# A nanobody against an Entotheonella DUF4926 protein

The site on this DUF4926 domain-containing protein from Entotheonella posed a problem of mixed chemistry. Valines, leucines and a tyrosine lay among glutamates and threonines, so a binder had to cover nonpolar surface while accommodating charged and polar groups. Every structure and outcome described here is a model's prediction, plausible but untested by experiment.

Target sequence: MMQKKPTCYDVVAVLQDVPDQGVKAGWVGTVVEVLDEDIFLVEFADTQGRTLLLPTLSGKKLLVLDALHAELTPV

Starting nanobody: QVQLVETGGGLVQPGGSLRLSCTASGFDFEDDLMTWYRQAPGKQRELVAVISGGGGTTNYTDSVRGRFTISRDNTKNMVYLQMNSLKPEDTAVYYCNVRRSKSWGQGTQVTVSS

The two are predicted to dock like this:
Amino acid sequence: MMQKKPTCYDVVAVLQDVPDQGVKAGWVGTVVEVLDEDIFLVEFADTQGRTLLLPTLSGKKLLVLDALHAELTPV
Amino acid sequence: QVQLVETGGGLVQPGGSLRLSCTASGFDFEDDLMTWYRQAPGKQRELVAVISGGGGTTNYTDSVRGRFTISRDNTKNMVYLQMNSLKPEDTAVYYCNVRRSKSWGQGTQVTVSS
């Protein structure tokens, strides 16, 4: 698994449940702020774009969704 | 151009309260997250509180949880930080910002003197 350190505006997937924050593995959110080397503020929104949760999460529980070969359409 | 003006700081005794205000302009205020940060002398700027565009979702750094409340009034383009049970450790310059802006206001000084 390629691990990239999250930065602001990265799209991230949650790798394991975080029950104390109401977050489940497999959720996808957006990094809002880097709080510390390993702590991130992440926004989870509904399909209408409304913010549902703004938890602070450890980077150990996050995977940056940056496809290794993301371009499927050559320029 | 994003413009941010913080007011409401001052000198207060421990256990006291202050209400900070942030006036924001130059962007679509109601669509974006707003944050309060603070910076104490010799320290890096840290997040204090965040509020969603609609105002329904908030979070706080652990050291202020239960004491500080972030709120917003989208009709006035205002964000507020109600600070209760203030401690000397809360002494800092407080800044507001919008999630996507790299511009900062001058901040407002909060001093909690024991």
């Amino acid at each position: 698994m390629m691990q990239k350190k999250p930065t602001c505006y990265d799209v991230v997937a949650v790798l394991q449940d975080v029950p104390d924050q109401g977050v489940k593995a497999g959720w996808v959110g957006t990094v809002v702020e880097v709080l510390d080397e390993d702590i991130f503020l992440v926004e989870f929104a509904d399909t209408q774009g409304r913010t549902l949760l703004l938890p602070t999460l450890s980077g150990k529980k996050l995977l940056v969704l940056d496809a290794l070969h993301a371009e499927l359409t050559p320029v | 151009q994003v413009q941010l003006v913080e007011t409401g700081g001052g000198l207060v005794q421990p256990g006291g309260s202050l209400r900070l205000s942030c006036t924001a302009s130059g962007f679509d205020f109601e669509d974006d997250l707003m944050t309060w940060y603070r910076q104490a002398p010799g320290k890096q700027r840290e997040l204090v509180a965040v509020i969603s565009g609609g105002g329904g979702t908030t979070n706080y750094t652990d050291s202020v949880r239960g004491r500080f409340t972030i709120s917003r009034d989208n009709t006035k383009n205002m964000v507020y930080l109600q600070m209760n049970s203030l401690k000397p450790e809360d002494t800092a310059v407080y800044y507001c910002n919008v999630r996507r802006s790299k511009s900062w206001g001058q901040g407002t000084q909060v001093t909690v003197s024991s």

Numbering is sequential along each chain and follows no antibody scheme. At the start, the binder's CDR2 lay against the target's T51 to L54 loop, and L33 in CDR1 rested on target V32 and L54. Framework residues Y37 and L47 met target E33, while R99 in CDR3 reached target Y9 and E43. Each round was built on the best design so far, called the working design.

## Round 1: position 50

With V to L at position 50, predicted binding came out far weaker than for the working design. This CDR2 valine had nestled against target L41 and L54, and the variant could not be placed reliably. Leucine is also nonpolar but branches farther from the backbone, so its shape may have been the difficulty.

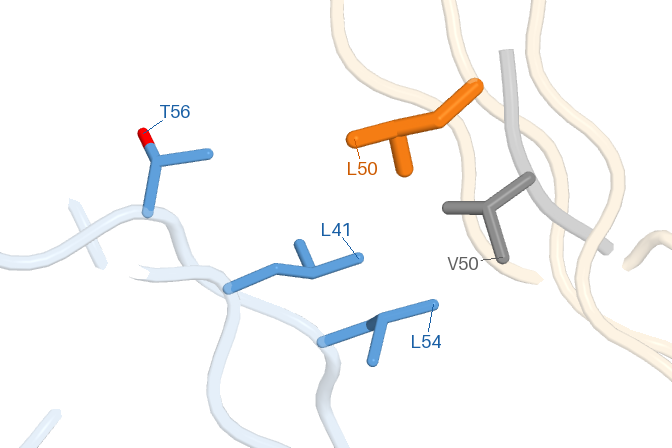
V to L at position 50 beside target L41, L54 and T56, with the old side chain gray, the new one orange and target residues blue. Dashes in these pictures mark polar contacts in a single prediction; a bond that most other predictions lack is treated as absent in the text.

## Round 2: positions 52 and 57

With S to N at position 52 and T to Y at position 57 in place, the binder was predicted to fall far short of the working design. In CDR2, S52 had touched target T51, while T57 had hydrogen-bonded to the T51 backbone and lain against T51, L53 and L54. No dependable pose emerged. Both swaps added bulk and may have crowded the loop, but their effects could not be separated.

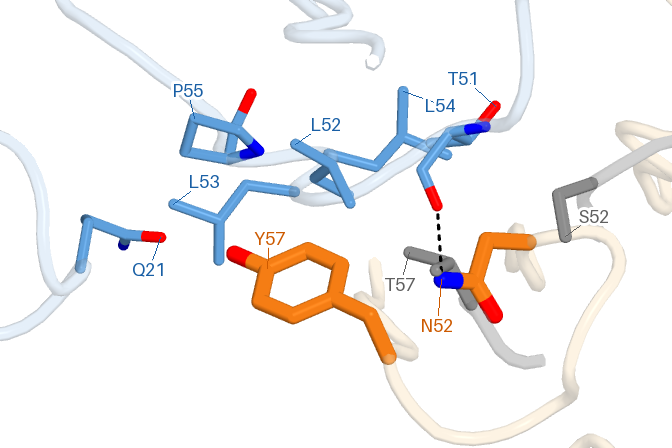
S to N at position 52 and T to Y at position 57, near target T51 to P55.

## Round 3: positions 33 and 59

For L to F at position 33 with N to S at position 59, the forecast was a steep decline in affinity. Binder L33 had covered target V32 and L54, and N59 in CDR2 had hydrogen-bonded to the L54 backbone. The shorter serine might not have reached that far, but with the pose uncertain, either swap could have been responsible.

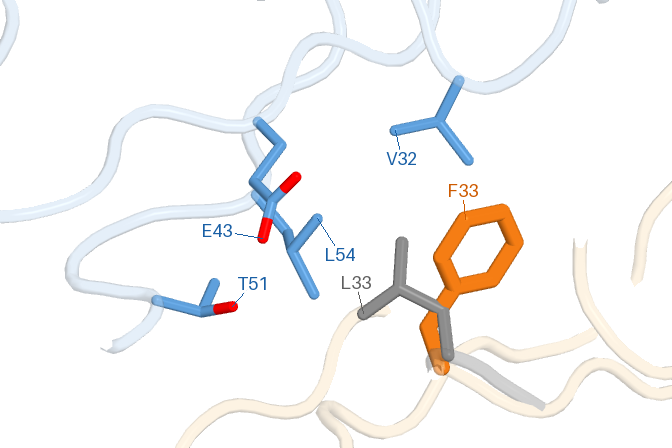
L to F at position 33, laid onto the earlier design's pose, with target V32, E43, T51 and L54.

## Round 4: position 59

Swapping N to R at position 59 brought a large loss of predicted affinity and left no credible pose. Arginine can donate hydrogen bonds, as asparagine did to the target's L54 backbone. However, its long, charged side chain was probably a poor match for this leucine-rich patch.

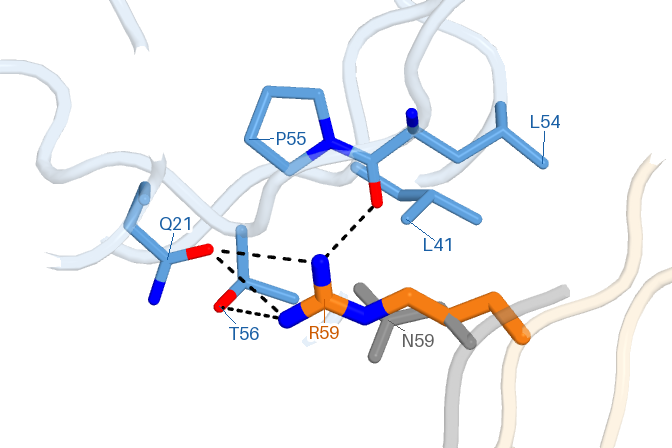
N to R at position 59, near target L41, L54, P55 and T56.

## Round 5: position 99

As a variant of the working design, R to N at position 99 was predicted to be a weaker binder. The CDR3 arginine had formed a salt bridge with target E43, leaned on Y9 and hydrogen-bonded to Y9 through its own backbone. Short, neutral asparagine could offer neither the charge nor the reach, a plausible reason for the decline, although the variant's placement was unresolved.

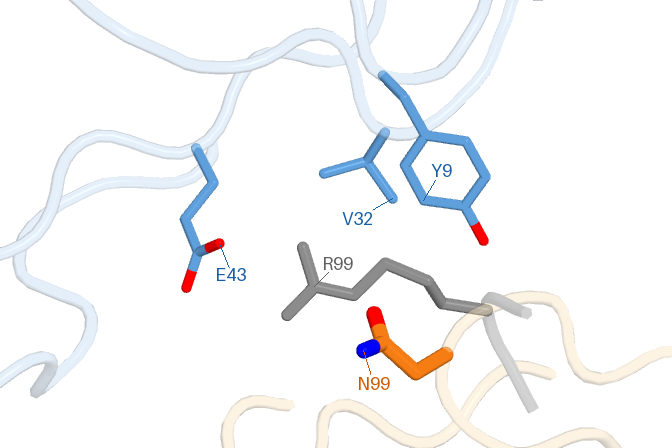
R to N at position 99, with target Y9, V32 and E43.

## Round 6: positions 33 and 100

With L to I at position 33 and R to Q at position 100, computed binding came out about equal to that of the working design. Isoleucine kept target V32 and traded L54 for E43. In CDR3, glutamine settled against target Y9, which R100 had only grazed. Binder R99 gained contact with V32 but lost its backbone hydrogen bond to Y9. These changes seemed to balance, and neither swap was kept.

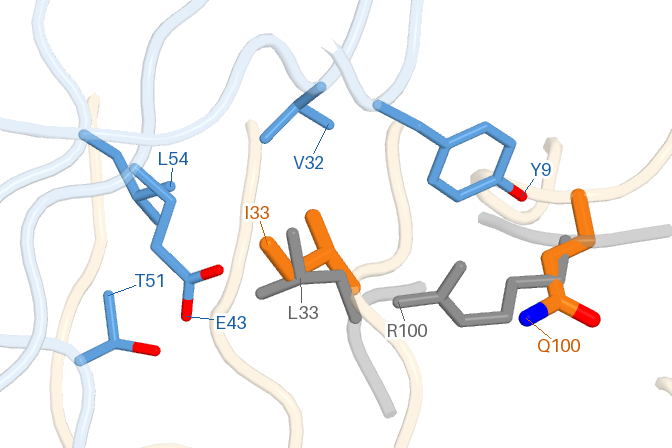
L to I at position 33 and R to Q at position 100, with target Y9, V32, E43 and L54.

## Round 7: positions 32 and 57

With D to G at position 32 and T to I at position 57 in place, the binder roughly matched the working design in predicted affinity. Position 32 in CDR1 had no lasting target contact before or after. Isoleucine gave up the hydrogen bond to the target's T51 backbone but touched the whole run from T51 to L54, now including L52. The polar bond thus appeared replaceable by nonpolar contact, though the working design stayed unchanged.

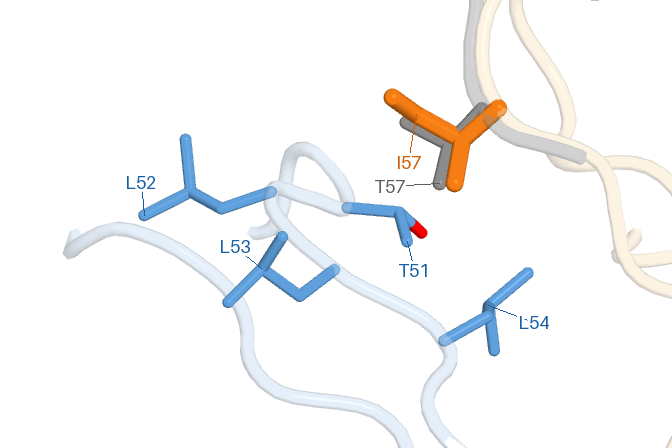
T to I at position 57, beside target T51, L52, L53 and L54.

## Round 8: positions 33 and 59

The affinity estimate for L to Y at position 33 with N to S at position 59 fell far below the working design's. No trustworthy pose showed whether the ring could replace leucine on target V32 and L54. Because round 3 had included the same serine, this result could not establish that position 33 rejected aromatic side chains.

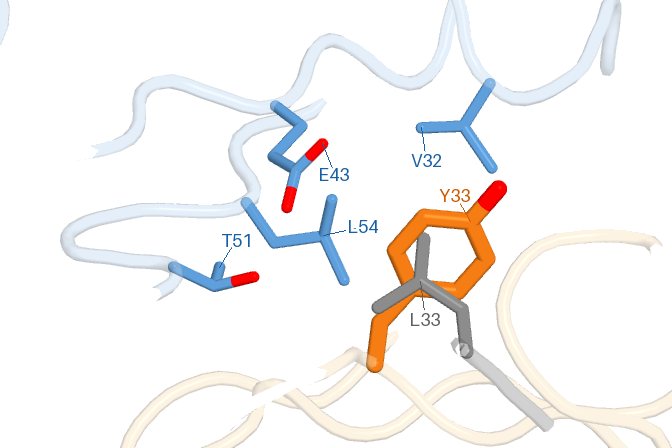
L to Y at position 33, with target V32, E43, T51 and L54.

## Round 9: positions 57 and 59

Pairing T to M at position 57 with N to I at position 59 gave a sharp loss of predicted affinity, and the model could not settle on a pose. The swaps removed the side chains that had hydrogen-bonded to the target backbone at T51 and L54. Extra hydrophobicity apparently did not compensate, though each swap's share was unknown.

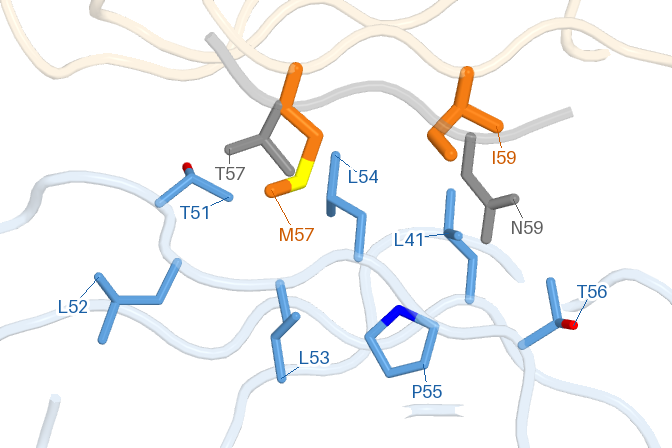
T to M at position 57 and N to I at position 59, near target L41 and T51 to T56.

## Round 10: position 33

The variant with L to M at position 33 was modelled as a weaker binder than the working design. Methionine retained target V32 and L54 and also reached E43, so the contacts did not explain the decline. Ordering such a flexible side chain may have cost more than the added contact returned.

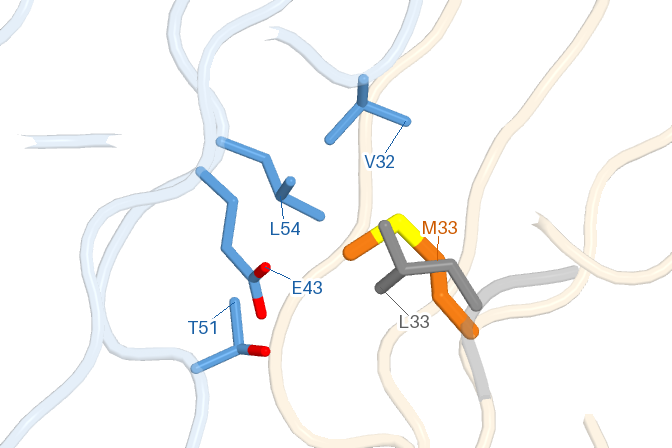
L to M at position 33, with target V32, E43, T51 and L54.

## Round 11: positions 50 and 100

With V to I at position 50 and R to F at position 100, expected binding came out level with the working design. Isoleucine held target L41 but lost L54. Phenylalanine lay against target Y9 more fully than arginine had, while binder R99 lost its backbone hydrogen bond there. Neither swap was adopted. Isoleucine shares valine's branching next to the backbone, which might explain why it was tolerated where leucine was not.

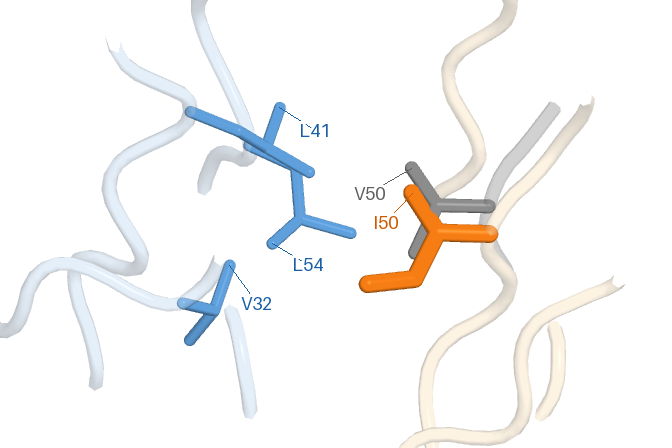
V to I at position 50, with target V32, L41 and L54.

## Round 12: position 59

With N to G at position 59 in place, the binder badly underperformed the working design in the prediction, and its pose was uncertain. Glycine removed the amide that had bonded to the target's L54 backbone and put nothing in its place. This suggested that the position needed a side chain able to engage the target.

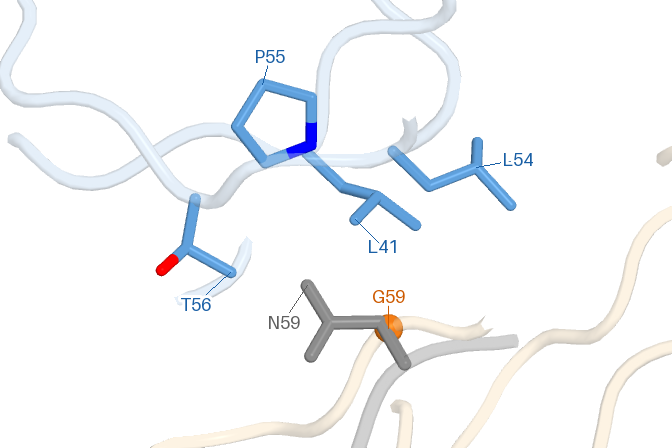
N to G at position 59, near target L41, L54, P55 and T56.

## Round 13: position 57

For T to V at position 57, predicted affinity improved, and this variant became the working design. Valine is nearly threonine's shape, with a methyl replacing the hydroxyl. It lost the hydrogen bond to the target's T51 backbone, kept contact with T51, L53 and L54, and added L52. A compact nonpolar group probably suited these leucines, while the larger isoleucine, tried alongside another swap, had only broken even.

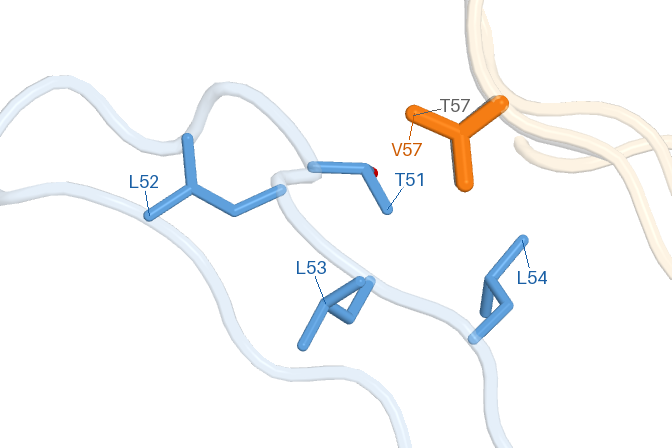
T to V at position 57, beside target T51, L52, L53 and L54.

## Round 14: positions 59 and 100

Combining N to M at position 59 with R to N at position 100 produced a large drop in computed affinity. In the working design, N59 bonded to the target's L54 backbone and R100 now rested on target Y9. Both were replaced, and no reliable pose remained to apportion the loss, although earlier rounds made position 59 the likelier cause.

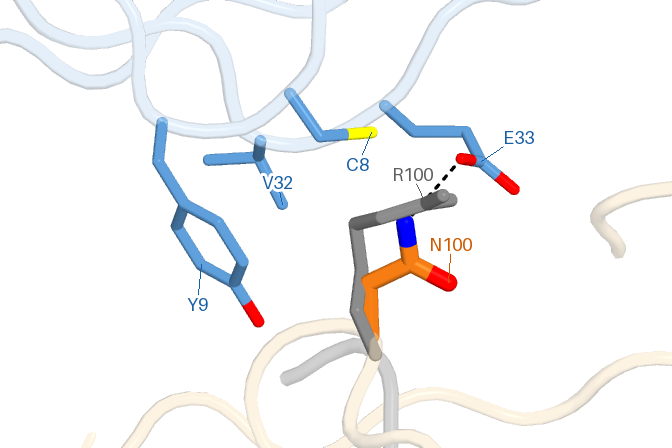
R to N at position 100, near target C8, Y9, V32 and E33.

## Round 15: positions 59 and 100

The variant with N to W at position 59 and R to Q at position 100 was predicted to be a stronger binder, and both swaps were carried forward. Tryptophan exchanged the hydrogen bond to the target's L54 backbone for packing across L35, L41 and L54. Glutamine let go of target Y9, and binder L33 shifted from L54 to E43. The broad, rigid indole may have covered enough leucine surface to repay the lost bond, as earlier replacements apparently had not. Its contribution was not isolated, however.

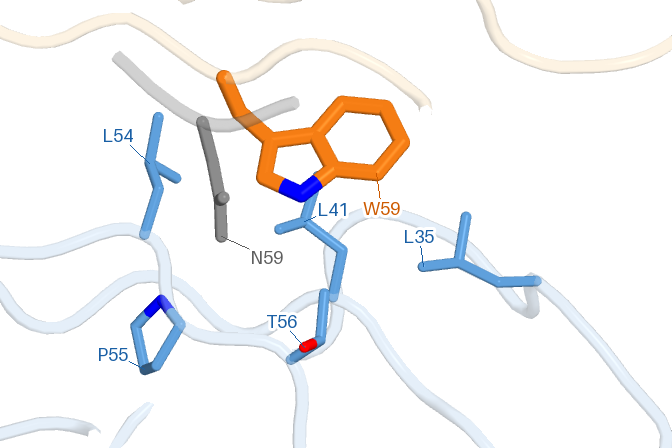
N to W at position 59, with target L35, L41, L54 and T56.

## Round 16: positions 33 and 52

With L to W at position 33 and S to G at position 52, predicted binding came out stronger than for the working design, and both swaps were kept. Tryptophan retained target V32 and E43 and extended to Y9 and T30. Glycine only brushed T51 and L54, but the backbone of neighbouring binder G53 now hydrogen-bonded to T51, including to its backbone. Removing the serine side chain may have let the loops draw closer.

The gain came despite binder L47 leaving target L35, and R99 losing both its E43 salt bridge and its backbone bond to Y9. Neither swap could be credited alone.

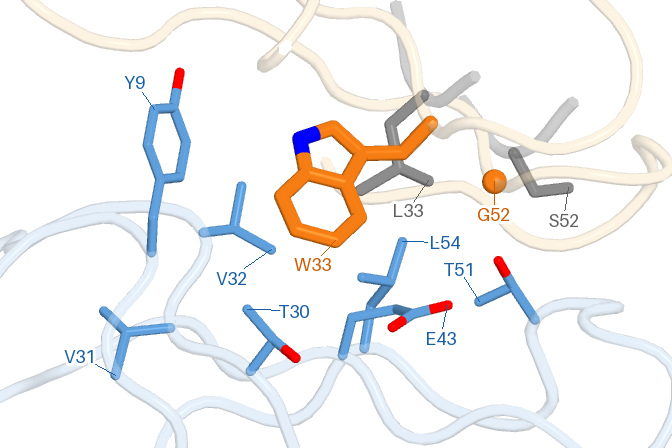
L to W at position 33 and S to G at position 52, with target Y9, T30, V32, E43 and T51.

## What this target wants

The best design carried W33, G52, V57, W59 and Q100. Its interface was modelled with confidence, and its predicted binding was far stronger than the starting nanobody's.

Final nanobody: QVQLVETGGGLVQPGGSLRLSCTASGFDFEDDWMTWYRQAPGKQRELVAVIGGGGGVTWYTDSVRGRFTISRDNTKNMVYLQMNSLKPEDTAVYYCNVRQSKSWGQGTQVTVSS

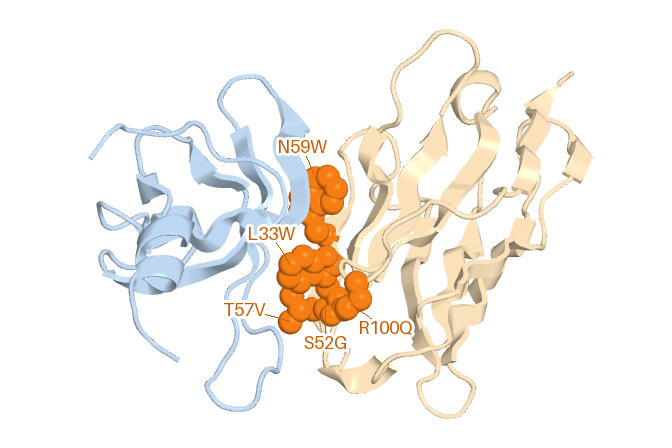
The final complex, with the target pale blue, the binder pale orange and side chains that differ from the start as orange spheres.

The predictions favored broad aromatic cover at two binder positions: W33 over target Y9, T30, V32 and E43, and W59 over L35, L41, L54 and T56. Each arrived with a partner swap, so the evidence supported those pairs. Compact, branched, nonpolar side chains suited positions 50 and 57, with V50 finishing on target V32 and L54, and V57 on T51, L53 and L54.

Polar anchoring came from the binder's G53 backbone at target T51, with glycine at position 52, and from Y37 bonding to target E33 alongside L47. Binder R99 still rested on target Y9, although its salt bridge appeared dispensable in the final setting. Position 100 accepted varied side chains and showed no clear preference.

The predictions argued against leucine at binder position 50, methionine at 33, asparagine at 99, and arginine or glycine at 59. Serine, isoleucine and methionine at 59 were also suspect, as were tyrosine and methionine at 57 and asparagine at 52, but these appeared only in pairs. Overall, the model favored well-shaped nonpolar packing, even at the expense of a hydrogen bond.